Designing a binder against a mixed charged and greasy site on a DUF413 domain protein

The target is a DUF413 domain-containing protein from Enterobacterales, and the site considered here poses two chemical problems at once. Part of it is helical and crowded with charge, with glutamates standing near an arginine and a histidine. The rest is strand and loop, where valines, cysteines and tyrosines offer greasier, flatter ground. A binder has to pair the charges without burying any unpaired, and also cover the nonpolar patches. Every structure and every verdict on binding here is computed, from how a structure prediction model scored the interface, and none is measured.

Target sequence: MNDEQQHKKYREMDFLLPAWLERQFSHQENMELELNGCWIRALEQGVLNPINIEHQHLLDVVTGKAEPSTLLEQTWLKYKKLSANGCPCEVCAGVGYYDNPKTGERETCYGCHGAGRVGCTPVQITVEGHYSK
Starting binder: QSPLEHKQIYVSDELTAAAGRFVRKAIVKDKSGKKLAVDDVYEAAKNDPNVMKAVSDYADIMGISIEEALEVLRGRIAQALKEIQ

The predicted pose of the binder on its target:
Amino acid sequence: MNDEQQHKKYREMDFLLPAWLERQFSHQENMELELNGCWIRALEQGVLNPINIEHQHLLDVVTGKAEPSTLLEQTWLKYKKLSANGCPCEVCAGVGYYDNPKTGERETCYGCHGAGRVGCTPVQITVEGHYSK
Amino acid sequence: QSPLEHKQIYVSDELTAAAGRFVRKAIVKDKSGKKLAVDDVYEAAKNDPNVMKAVSDYADIMGISIEEALEVLRGRIAQALKEIQ
Repeated sequence: MNDEQQHKKYREMDFLLPAWLERQFSHQENMELELNGCWIRALEQGVLNPINIEHQHLLDVVTGKAEPSTLLEQTWLKYKKLSANGCPCEVCAGVGYYDNPKTGERETCYGCHGAGRVGCTPVQITVEGHYSK
Repeated sequence: QSPLEHKQIYVSDELTAAAGRFVRKAIVKDKSGKKLAVDDVYEAAKNDPNVMKAVSDYADIMGISIEEALEVLRGRIAQALKEIQ
């Protein structure tokens, strides 16, 4: 399998976002992620090697060596920032618990174990100007 | 907000996301160059198990019939088509 066929394979894979994250993107941004997200992740992880200058620029953007210039590059950085910040738990919408409608007792959310966020670690997040619109 | 209200927000978001994803895929696959009709996309979406799981979960949490939840789906599809086309 040549490099271009390997890249096409990853571009044909579905990239799915949870709804709480998806609603923070426009339809155009979601199309970029859906069409390219598995592919960019494979490049970032070293599973795919860049085969042209556009791929290398994308990698440079992802690693902080270049500024984002395309919608895809801007969208991927936004996705990484929102993912790294930890986002409201999909199960409880950020609450962290439920009241059982039959007993009235409060139950800890099984999706986030009471944190209200998933994938969250306490991190400092730099807000890039290219994310503000 | 109660946990039930948060479950309702969750399943509503999931239904909107499922509708949006289906519409975006339909637009990407379309070869006609013409605007997609709401009812054509809606009828196709009812055959998608991921969409129908979202519909079923929505109906269950909202306490409405599947038929009522399908009308909500149709509205979400119509809105997504309007926003993209």

The starting binder is an 85-residue helical protein that leans on the target mostly through its first helix. There, the binder's Arg24 forms salt bridges with the target's Glu22 and Glu34 and a hydrogen bond with its His27, and the binder's Arg21 forms a salt bridge with Glu22. The binder's Asp13 pairs with the target's Arg23, its Tyr10 rests on Val91, and its Ala17 sits against Ala19. From the last helix, the binder's Glu83 hydrogen bonds to His27, which Ile84 also touches. Each step below changes the best design so far, the parent.

The first step is glutamate 14 to asparagine, in the binder's first helix. The glutamate only grazes the target's Ala19. Binding change for this substitution: a predicted decrease, so the parent stays. The asparagine grazes the same alanine, while the whole pose shifts. The contacts don't explain the loss.

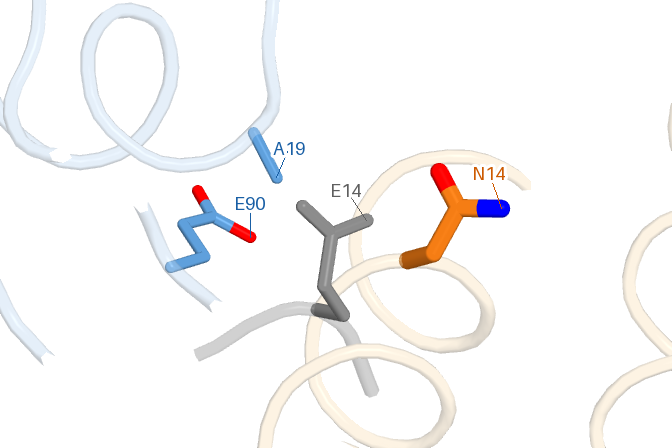
Glutamate 14 to asparagine, with the old side chain in gray, the new one in orange, and the target's Ala19 and Glu90 in blue. Dashes in these pictures mark polar contacts in a single prediction; the text follows the consensus of the predictions, so the two can differ.

The next step is aspartate 60 to tyrosine, in the binder's third helix, where the aspartate has no steady partner on the target. The substitution is expected to leave the strength of the complex about unchanged, and it is not carried forward. The tyrosine does reach the target's Glu128, and the binder's Val28 gains contact with Leu35 in a shifted pose. Perhaps an aromatic ring against a charged side chain adds little by itself.

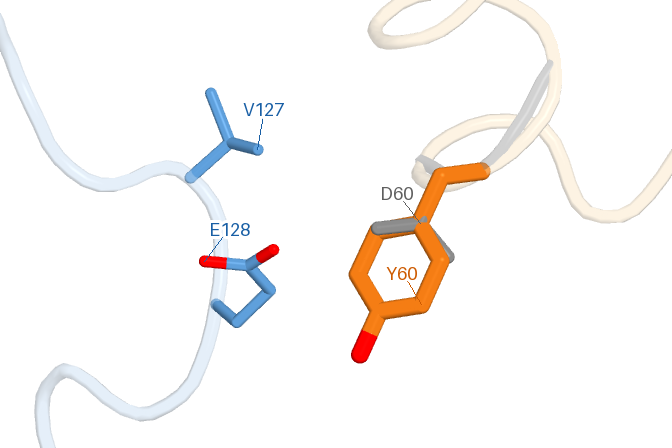
Aspartate 60 to tyrosine, with the old binder laid onto the new pose and the target's Val127 and Glu128 shown.

Arginine 21 to glycine comes next, removing the first-helix side chain that forms a salt bridge with the target's Glu22. The glycine variant is one to drop, predicted to bind far worse, and the parent stands. The modelled complex is too uncertain to read new contacts from. Glycine has no side chain to answer the glutamate's charge, which probably accounts for some of the damage.

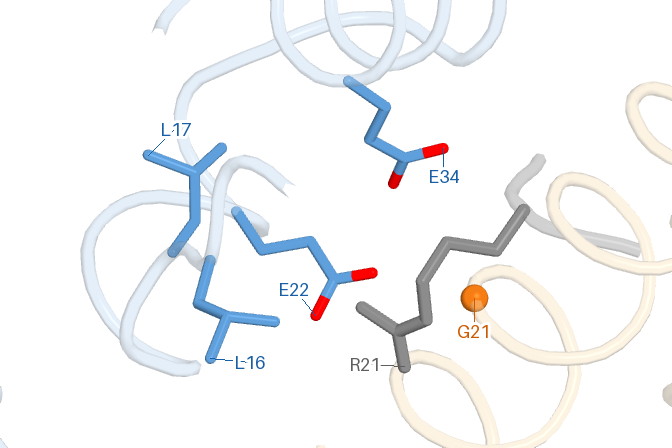
Arginine 21 to glycine, with the target's Leu16, Leu17, Glu22 and Glu34.

Two substitutions now arrive together: aspartate 13 to tyrosine and isoleucine 84 to tyrosine. The aspartate forms a salt bridge with the target's Arg23, and the isoleucine, in the last helix, lies against His27. Predicted affinity for the pair: a large loss, and neither is kept. Again no reliable set of contacts emerges. Tyrosine 13 cannot replace the lost negative charge, a likely factor, but the two changes can't be separated.

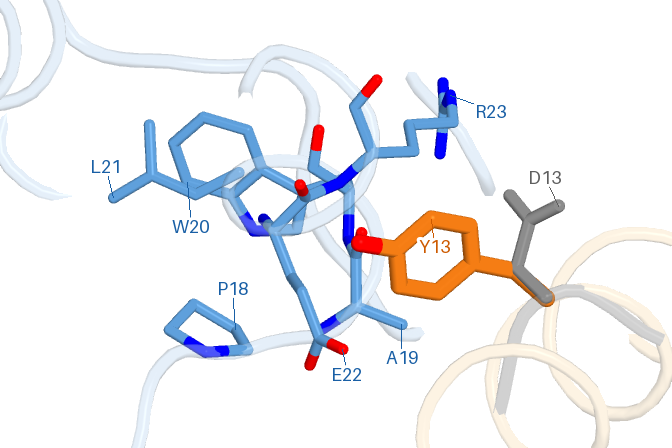
Aspartate 13 to tyrosine, with the variant laid onto the earlier design's pose and the target's Pro18, Ala19, Trp20, Leu21, Glu22 and Arg23.

The following step pairs lysine 7 to glutamate with alanine 17 to glutamine, both in the first helix. The lysine has no steady contact, and the alanine sits against the target's Ala19. The model estimates that the pair diminishes binding, and the parent is unchanged. Glutamine 17 reaches the target's Glu22 and Arg23, but the pose shifts and both the binder's Arg24 and its Glu83 lose their hydrogen bonds to His27. The larger side chain at 17 may be pushing the helix out of place, though its companion could contribute.

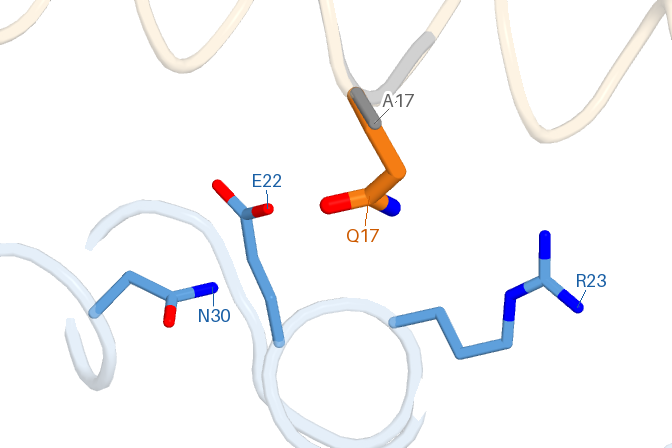
Alanine 17 to glutamine, with the old binder laid onto the new pose and the target's Glu22, Arg23 and Asn30.

Three first-helix substitutions come next: histidine 6 to valine, aspartate 13 to glutamate, and alanine 17 to histidine. In the parent, His6 brushes the target's Cys92 and Ala93, Asp13 pairs with Arg23, and Ala17 meets Ala19. The way I see it, the trio is a large predicted loss for binding, and none of it survives. Valine 6 settles on Cys92 and histidine 17 on Arg23, but glutamate 13 hardly reaches that arginine. The weakened charge pairing is a plausible cause, with no way to apportion blame among the three.

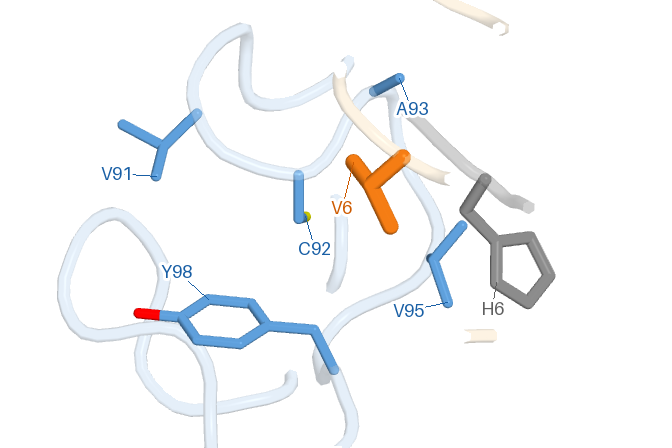
Histidine 6 to valine, with the target's Val91, Cys92, Ala93, Val95 and Tyr98.

Proline 3 to phenylalanine changes the start of the first helix, where the proline has no steady contact. Binding change: none to speak of, by prediction, so the parent stays. The phenylalanine does lie on the target's Tyr98, and the binder's Val28 again meets Leu35. The added aromatic contact may simply be too exposed to count for much.

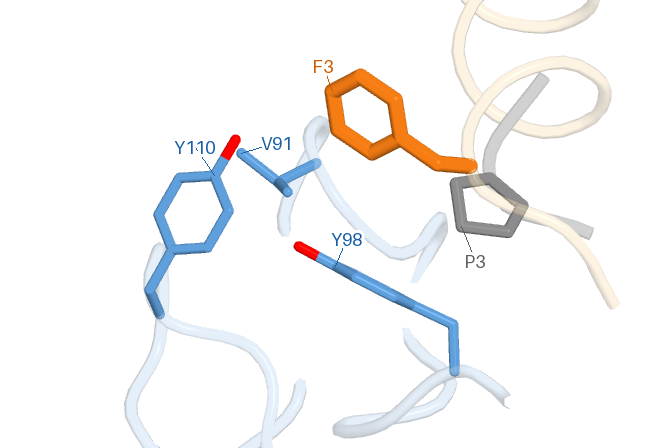
Proline 3 to phenylalanine, with the old binder laid onto the new pose and the target's Val91, Tyr98 and Tyr110.

Histidine 6 to tyrosine and aspartate 13 to histidine are then tried together. As before, His6 only brushes Cys92 and Ala93 of the target, and Asp13 holds Arg23 by a salt bridge. The pair is expected to strengthen the complex, and both substitutions carry forward into a new parent. Tyrosine 6 now covers the target's Val91, Cys92, Ala93 and Tyr98, while histidine 13 keeps a hydrogen bond to Arg23. The binder's Arg21 loses its salt bridge with Glu22 in this model. A broad aromatic ring suits that nonpolar patch, which may help, but the two changes are not isolated.

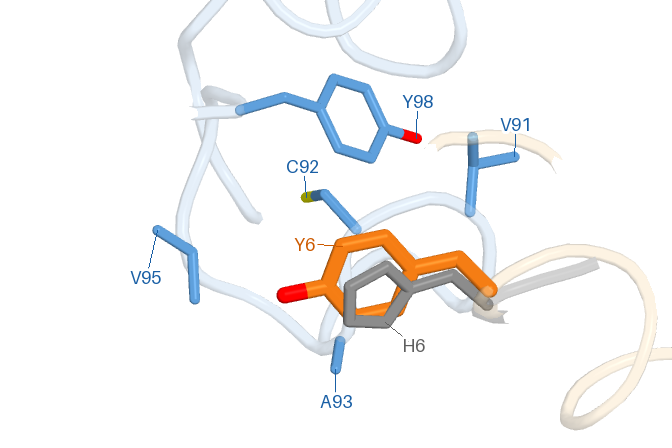
Histidine 6 to tyrosine, with the old binder laid onto the new pose and the target's Val91, Cys92, Ala93, Val95 and Tyr98.

Alanine 17 to tyrosine, tested alone, replaces the small residue facing the target's Ala19. The tyrosine variant is another to drop, predicted to bind far worse, and the parent holds. Its complex is not modelled with enough confidence to list contacts. The likeliest reading is size: the helix runs close to the target here, and a large ring may not fit.

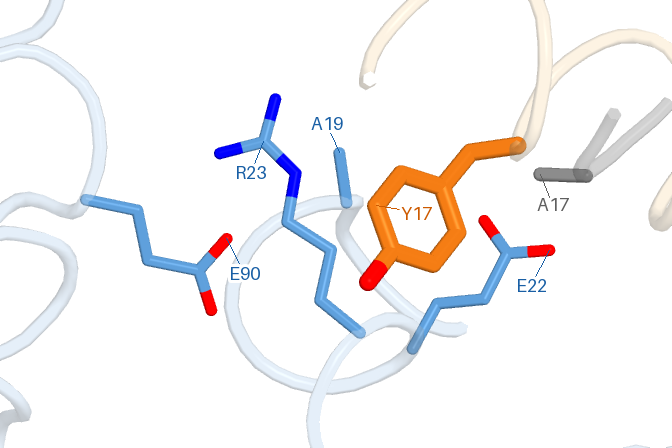
Alanine 17 to tyrosine, with the target's Ala19, Glu22, Arg23 and Glu90.

Lysine 7 to methionine is now joined by alanine 80 to glutamine, in the last helix. The lysine grazes the target's Tyr110, and the alanine grazes His27. Predicted affinity for the pair: a loss, so neither is carried forward. Methionine 7 makes fuller contact with Tyr110, the binder's His13 gains a hydrogen bond to Glu90, and glutamine 80 touches no more than the alanine did. These contacts look favorable on paper and don't explain the result.

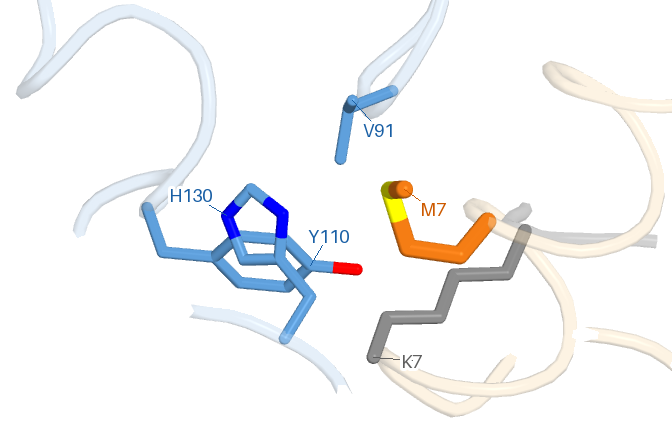
Lysine 7 to methionine, with the target's Val91, Tyr110 and His130.

Lysine 7 to methionine returns, this time with aspartate 60 to tyrosine and isoleucine 61 to valine in the third helix. Neither Asp60 nor Ile61 has a steady partner in the parent. The model estimates that the trio improves binding, and all three are kept in the new parent. Methionine 7 rests on the target's Tyr131, tyrosine 60 on Val127 and Glu128, and valine 61 on Val127. Elsewhere, the binder's Tyr10 reaches Ile125, its Lys53 reaches Gln124, and Arg21 regains its salt bridge with Glu22. More nonpolar surface against the target's valine and tyrosine probably helps, but the credit belongs to the group.

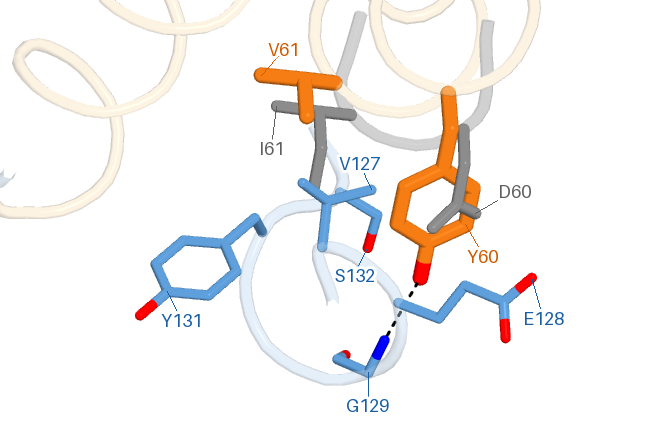
Aspartate 60 to tyrosine and isoleucine 61 to valine, with the target's Val127, Glu128, Gly129, Tyr131 and Ser132.

The next pair stays in the third helix: aspartate 57 to arginine and tyrosine 60 to isoleucine. Asp57 touches the target's Val127, and Tyr60 covers Val127 and Glu128. The way I see it, this pair is a large predicted loss, and the parent remains. Neither new residue keeps a steady contact, and the binder's Lys53 lets go of Gln124. Isoleucine lacks the tyrosine's reach and ring, which may matter, but the arginine changed at the same time.

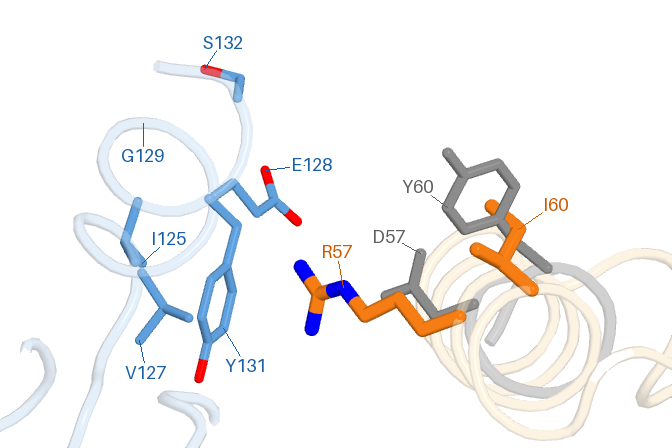
Tyrosine 60 to isoleucine and aspartate 57 to arginine, with the target's Ile125, Val127, Glu128, Gly129, Tyr131 and Ser132.

Arginine 21 is revisited with a change to tyrosine, again putting its salt bridge with the target's Glu22 at stake. Binding change: a predicted decrease, and the arginine stays. Tyrosine 21 forms a hydrogen bond to the target's Asp14 and touches Leu16 and Glu34, but the pose shifts, and the binder's Met7, Tyr10 and Lys53 lose their contacts with Tyr131, Ile125 and Gln124. A neutral ring cannot balance Glu22's charge, a probable part of the cost.

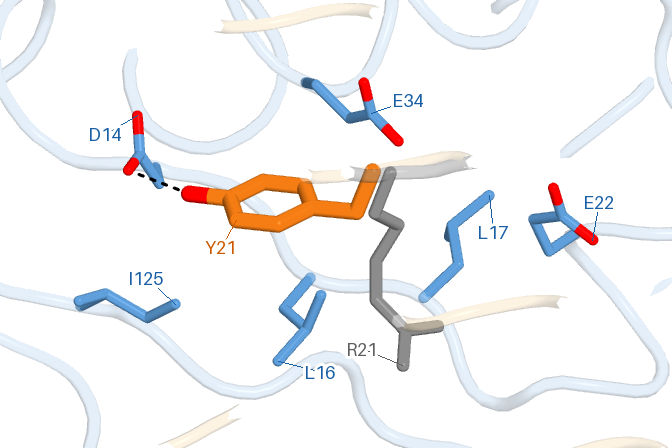
Arginine 21 to tyrosine, with the target's Asp14, Leu16, Leu17, Glu22, Glu34 and Ile125.

Proline 3 to alanine is tested alone. In the current parent the proline touches the target's Tyr98. The substitution is expected to strengthen the complex, and it carries forward. Alanine 3 meets both Tyr98 and Tyr131, the backbone of the binder's Gln1 hydrogen bonds with the backbone of the target's Asp99, and the binder's Tyr60 now also reaches Tyr131. Tyr6 trades Val91 for Val95. A small residue here may let its neighbors come in closer.

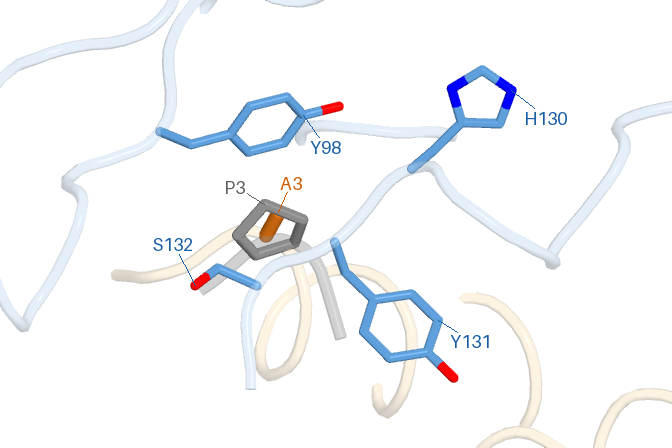
Proline 3 to alanine, with the target's Tyr98, His130, Tyr131 and Ser132.

Glutamate 83 to isoleucine alters the last helix, removing the side chain that hydrogen bonds to the target's His27. The isoleucine variant is one to drop, predicted to bind far worse, and the parent stands. No trustworthy contacts can be read from the model. Isoleucine is nonpolar and cannot form that hydrogen bond, which is the simplest explanation.

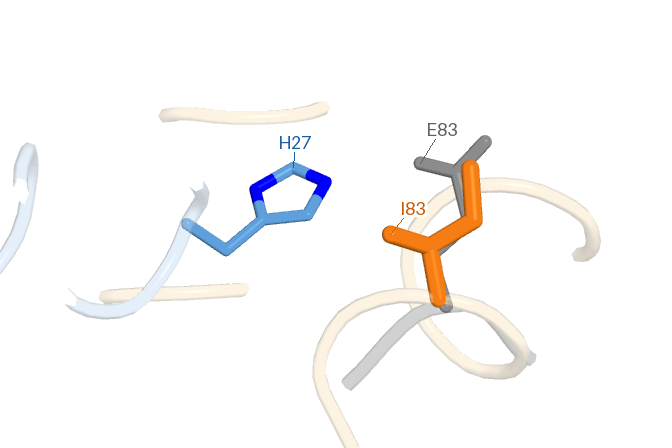
Glutamate 83 to isoleucine, with the variant laid onto the earlier design's pose and the target's His27.

Three substitutions follow together: leucine 4 to isoleucine, tyrosine 6 to phenylalanine, and lysine 53 to threonine. Leu4 touches the target's Tyr131, Tyr6 spans Cys92, Ala93, Val95 and Tyr98, and Lys53 reaches Gln124. Predicted affinity: a large loss, and none is kept. Phenylalanine 6 holds only Val91, the other two new residues find no steady partner, and the backbone hydrogen bond from Gln1 to Asp99 disappears as the pose shifts. Threonine is shorter than lysine, so its lost reach is unsurprising, but the overall drop can't be divided.

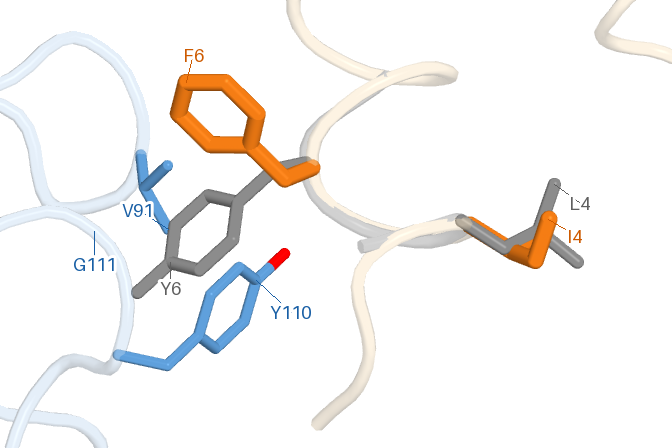
Tyrosine 6 to phenylalanine and leucine 4 to isoleucine, with the old binder laid onto the new pose and the target's Val91, Tyr110 and Gly111.

Another trio combines tyrosine 6 to lysine, arginine 21 to lysine, and aspartate 57 to glutamate. Tyr6 covers the same four target residues, Arg21 pairs with Glu22, and Asp57 touches Val127. The model estimates that the trio greatly diminishes binding, so the parent is retained. Lysine 21 keeps the salt bridge with Glu22, but lysine 6 touches only Cys92 and Tyr98, and glutamate 57 loses Val127. A charged, flexible chain is a poor replacement for a ring on a nonpolar patch, a likely contributor among three.

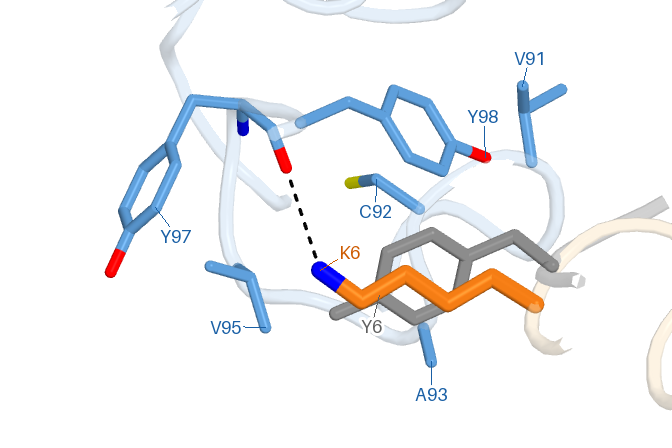
Tyrosine 6 to lysine, with the target's Val91, Cys92, Ala93, Val95, Tyr97 and Tyr98.

Arginine 24 to lysine tests the binder's busiest residue, which pairs with the target's Glu22 and Glu34, hydrogen bonds to His27, and lies along Asn30 and Met31. The way I see it, this is a large predicted loss for binding, and the arginine stays. The model gives no dependable contacts for the lysine. Both side chains are positive, so charge alone seems insufficient; arginine's broader charged group may be better able to serve several partners.

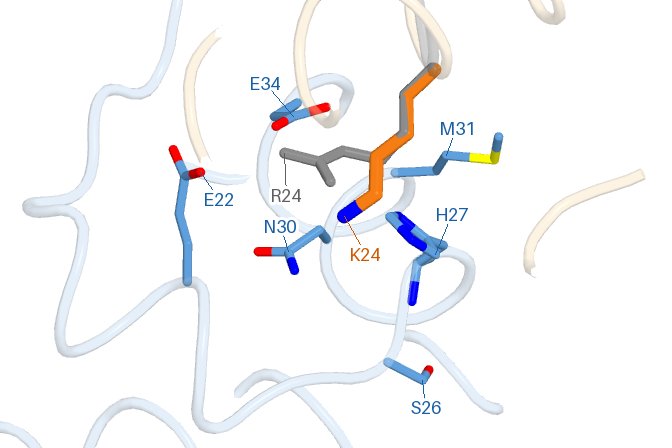
Arginine 24 to lysine, with the variant laid onto the earlier design's pose and the target's Glu22, Ser26, His27, Asn30, Met31 and Glu34.

The last step joins glutamate 14 to tryptophan, alanine 80 to threonine, and glutamate 83 to glutamine. Glu14 lies near the target's Glu90, a like charge, Ala80 grazes His27, and Glu83 hydrogen bonds to that histidine. Binding change for the trio: a large predicted decrease, so the parent is final. Tryptophan 14 covers the target's Pro18, Ala19 and Pro122, and glutamine 83 keeps its hydrogen bond. Yet the binder's Tyr6 loses Val95, and its Arg24 and Ile84 lose some of their contacts. The bulky ring may disturb its surroundings, but the three effects remain tangled.

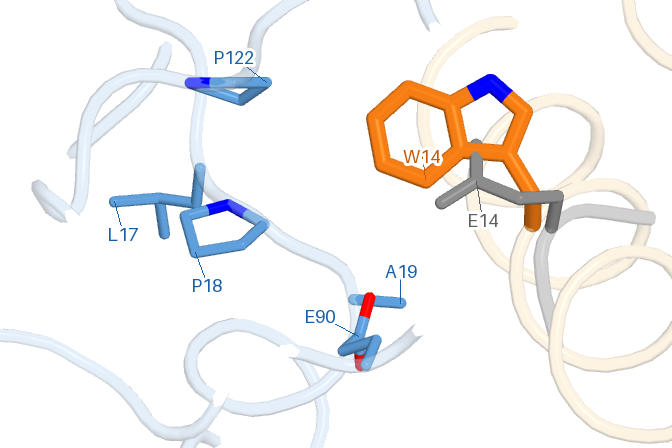
Glutamate 14 to tryptophan, with the target's Leu17, Pro18, Ala19, Glu90 and Pro122.

The best design is therefore the one reached with proline 3 to alanine. It also carries tyrosine 6, methionine 7, histidine 13, tyrosine 60 and valine 61, and it is predicted to bind far better than the start.

Final binder: QSALEYMQIYVSHELTAAAGRFVRKAIVKDKSGKKLAVDDVYEAAKNDPNVMKAVSDYAYVMGISIEEALEVLRGRIAQALKEIQ

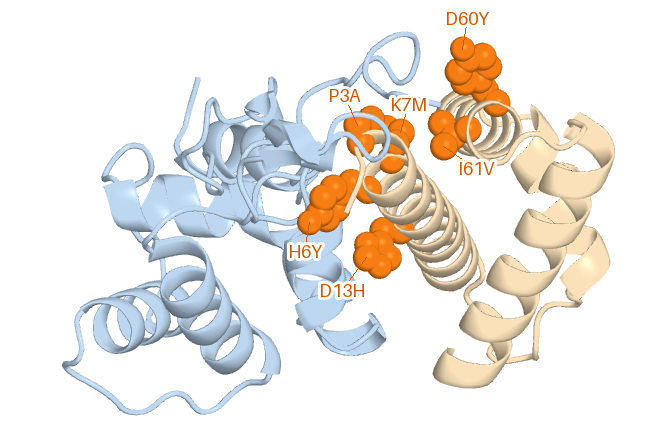
The whole final complex, with the target in pale blue, the binder in pale orange, and the side chains that differ from the start as orange spheres.

What the predictions favor is a binder that treats the two halves of this site differently. Against the charged helices, they favor arginine at binder positions 21 and 24, facing the target's Glu22 and Glu34. At 24 even lysine, tested alone, is predicted to be much worse; at 21 both glycine and tyrosine lose alone, while lysine was tried only in company. Position 83 wants a side chain that can hydrogen bond to His27: isoleucine fails alone, and glutamine keeps the bond but was tested only within a losing trio. Position 17 should stay small, since tyrosine alone is costly and the other larger residues lost in combination.

Against the strands and loops, the predictions favor nonpolar and aromatic cover. Tyrosine at 6 suits the patch around Cys92, Ala93, Val95 and Tyr98, and methionine 7, tyrosine 60 and valine 61 work together near Val127 and Tyr131. The support for these comes from combinations, and tyrosine 60 alone changed little in the starting design. Alanine at 3 has firmer support, having been tested alone. Histidine at 13 is acceptable beside Arg23, though its own share is unknown. Glutamate 14 is best left alone, for reasons the contacts don't reveal. The main things to avoid are bulk where the first helix runs close, loss of the arginines, and trading the contacts around Val127 for side chains that no longer reach it.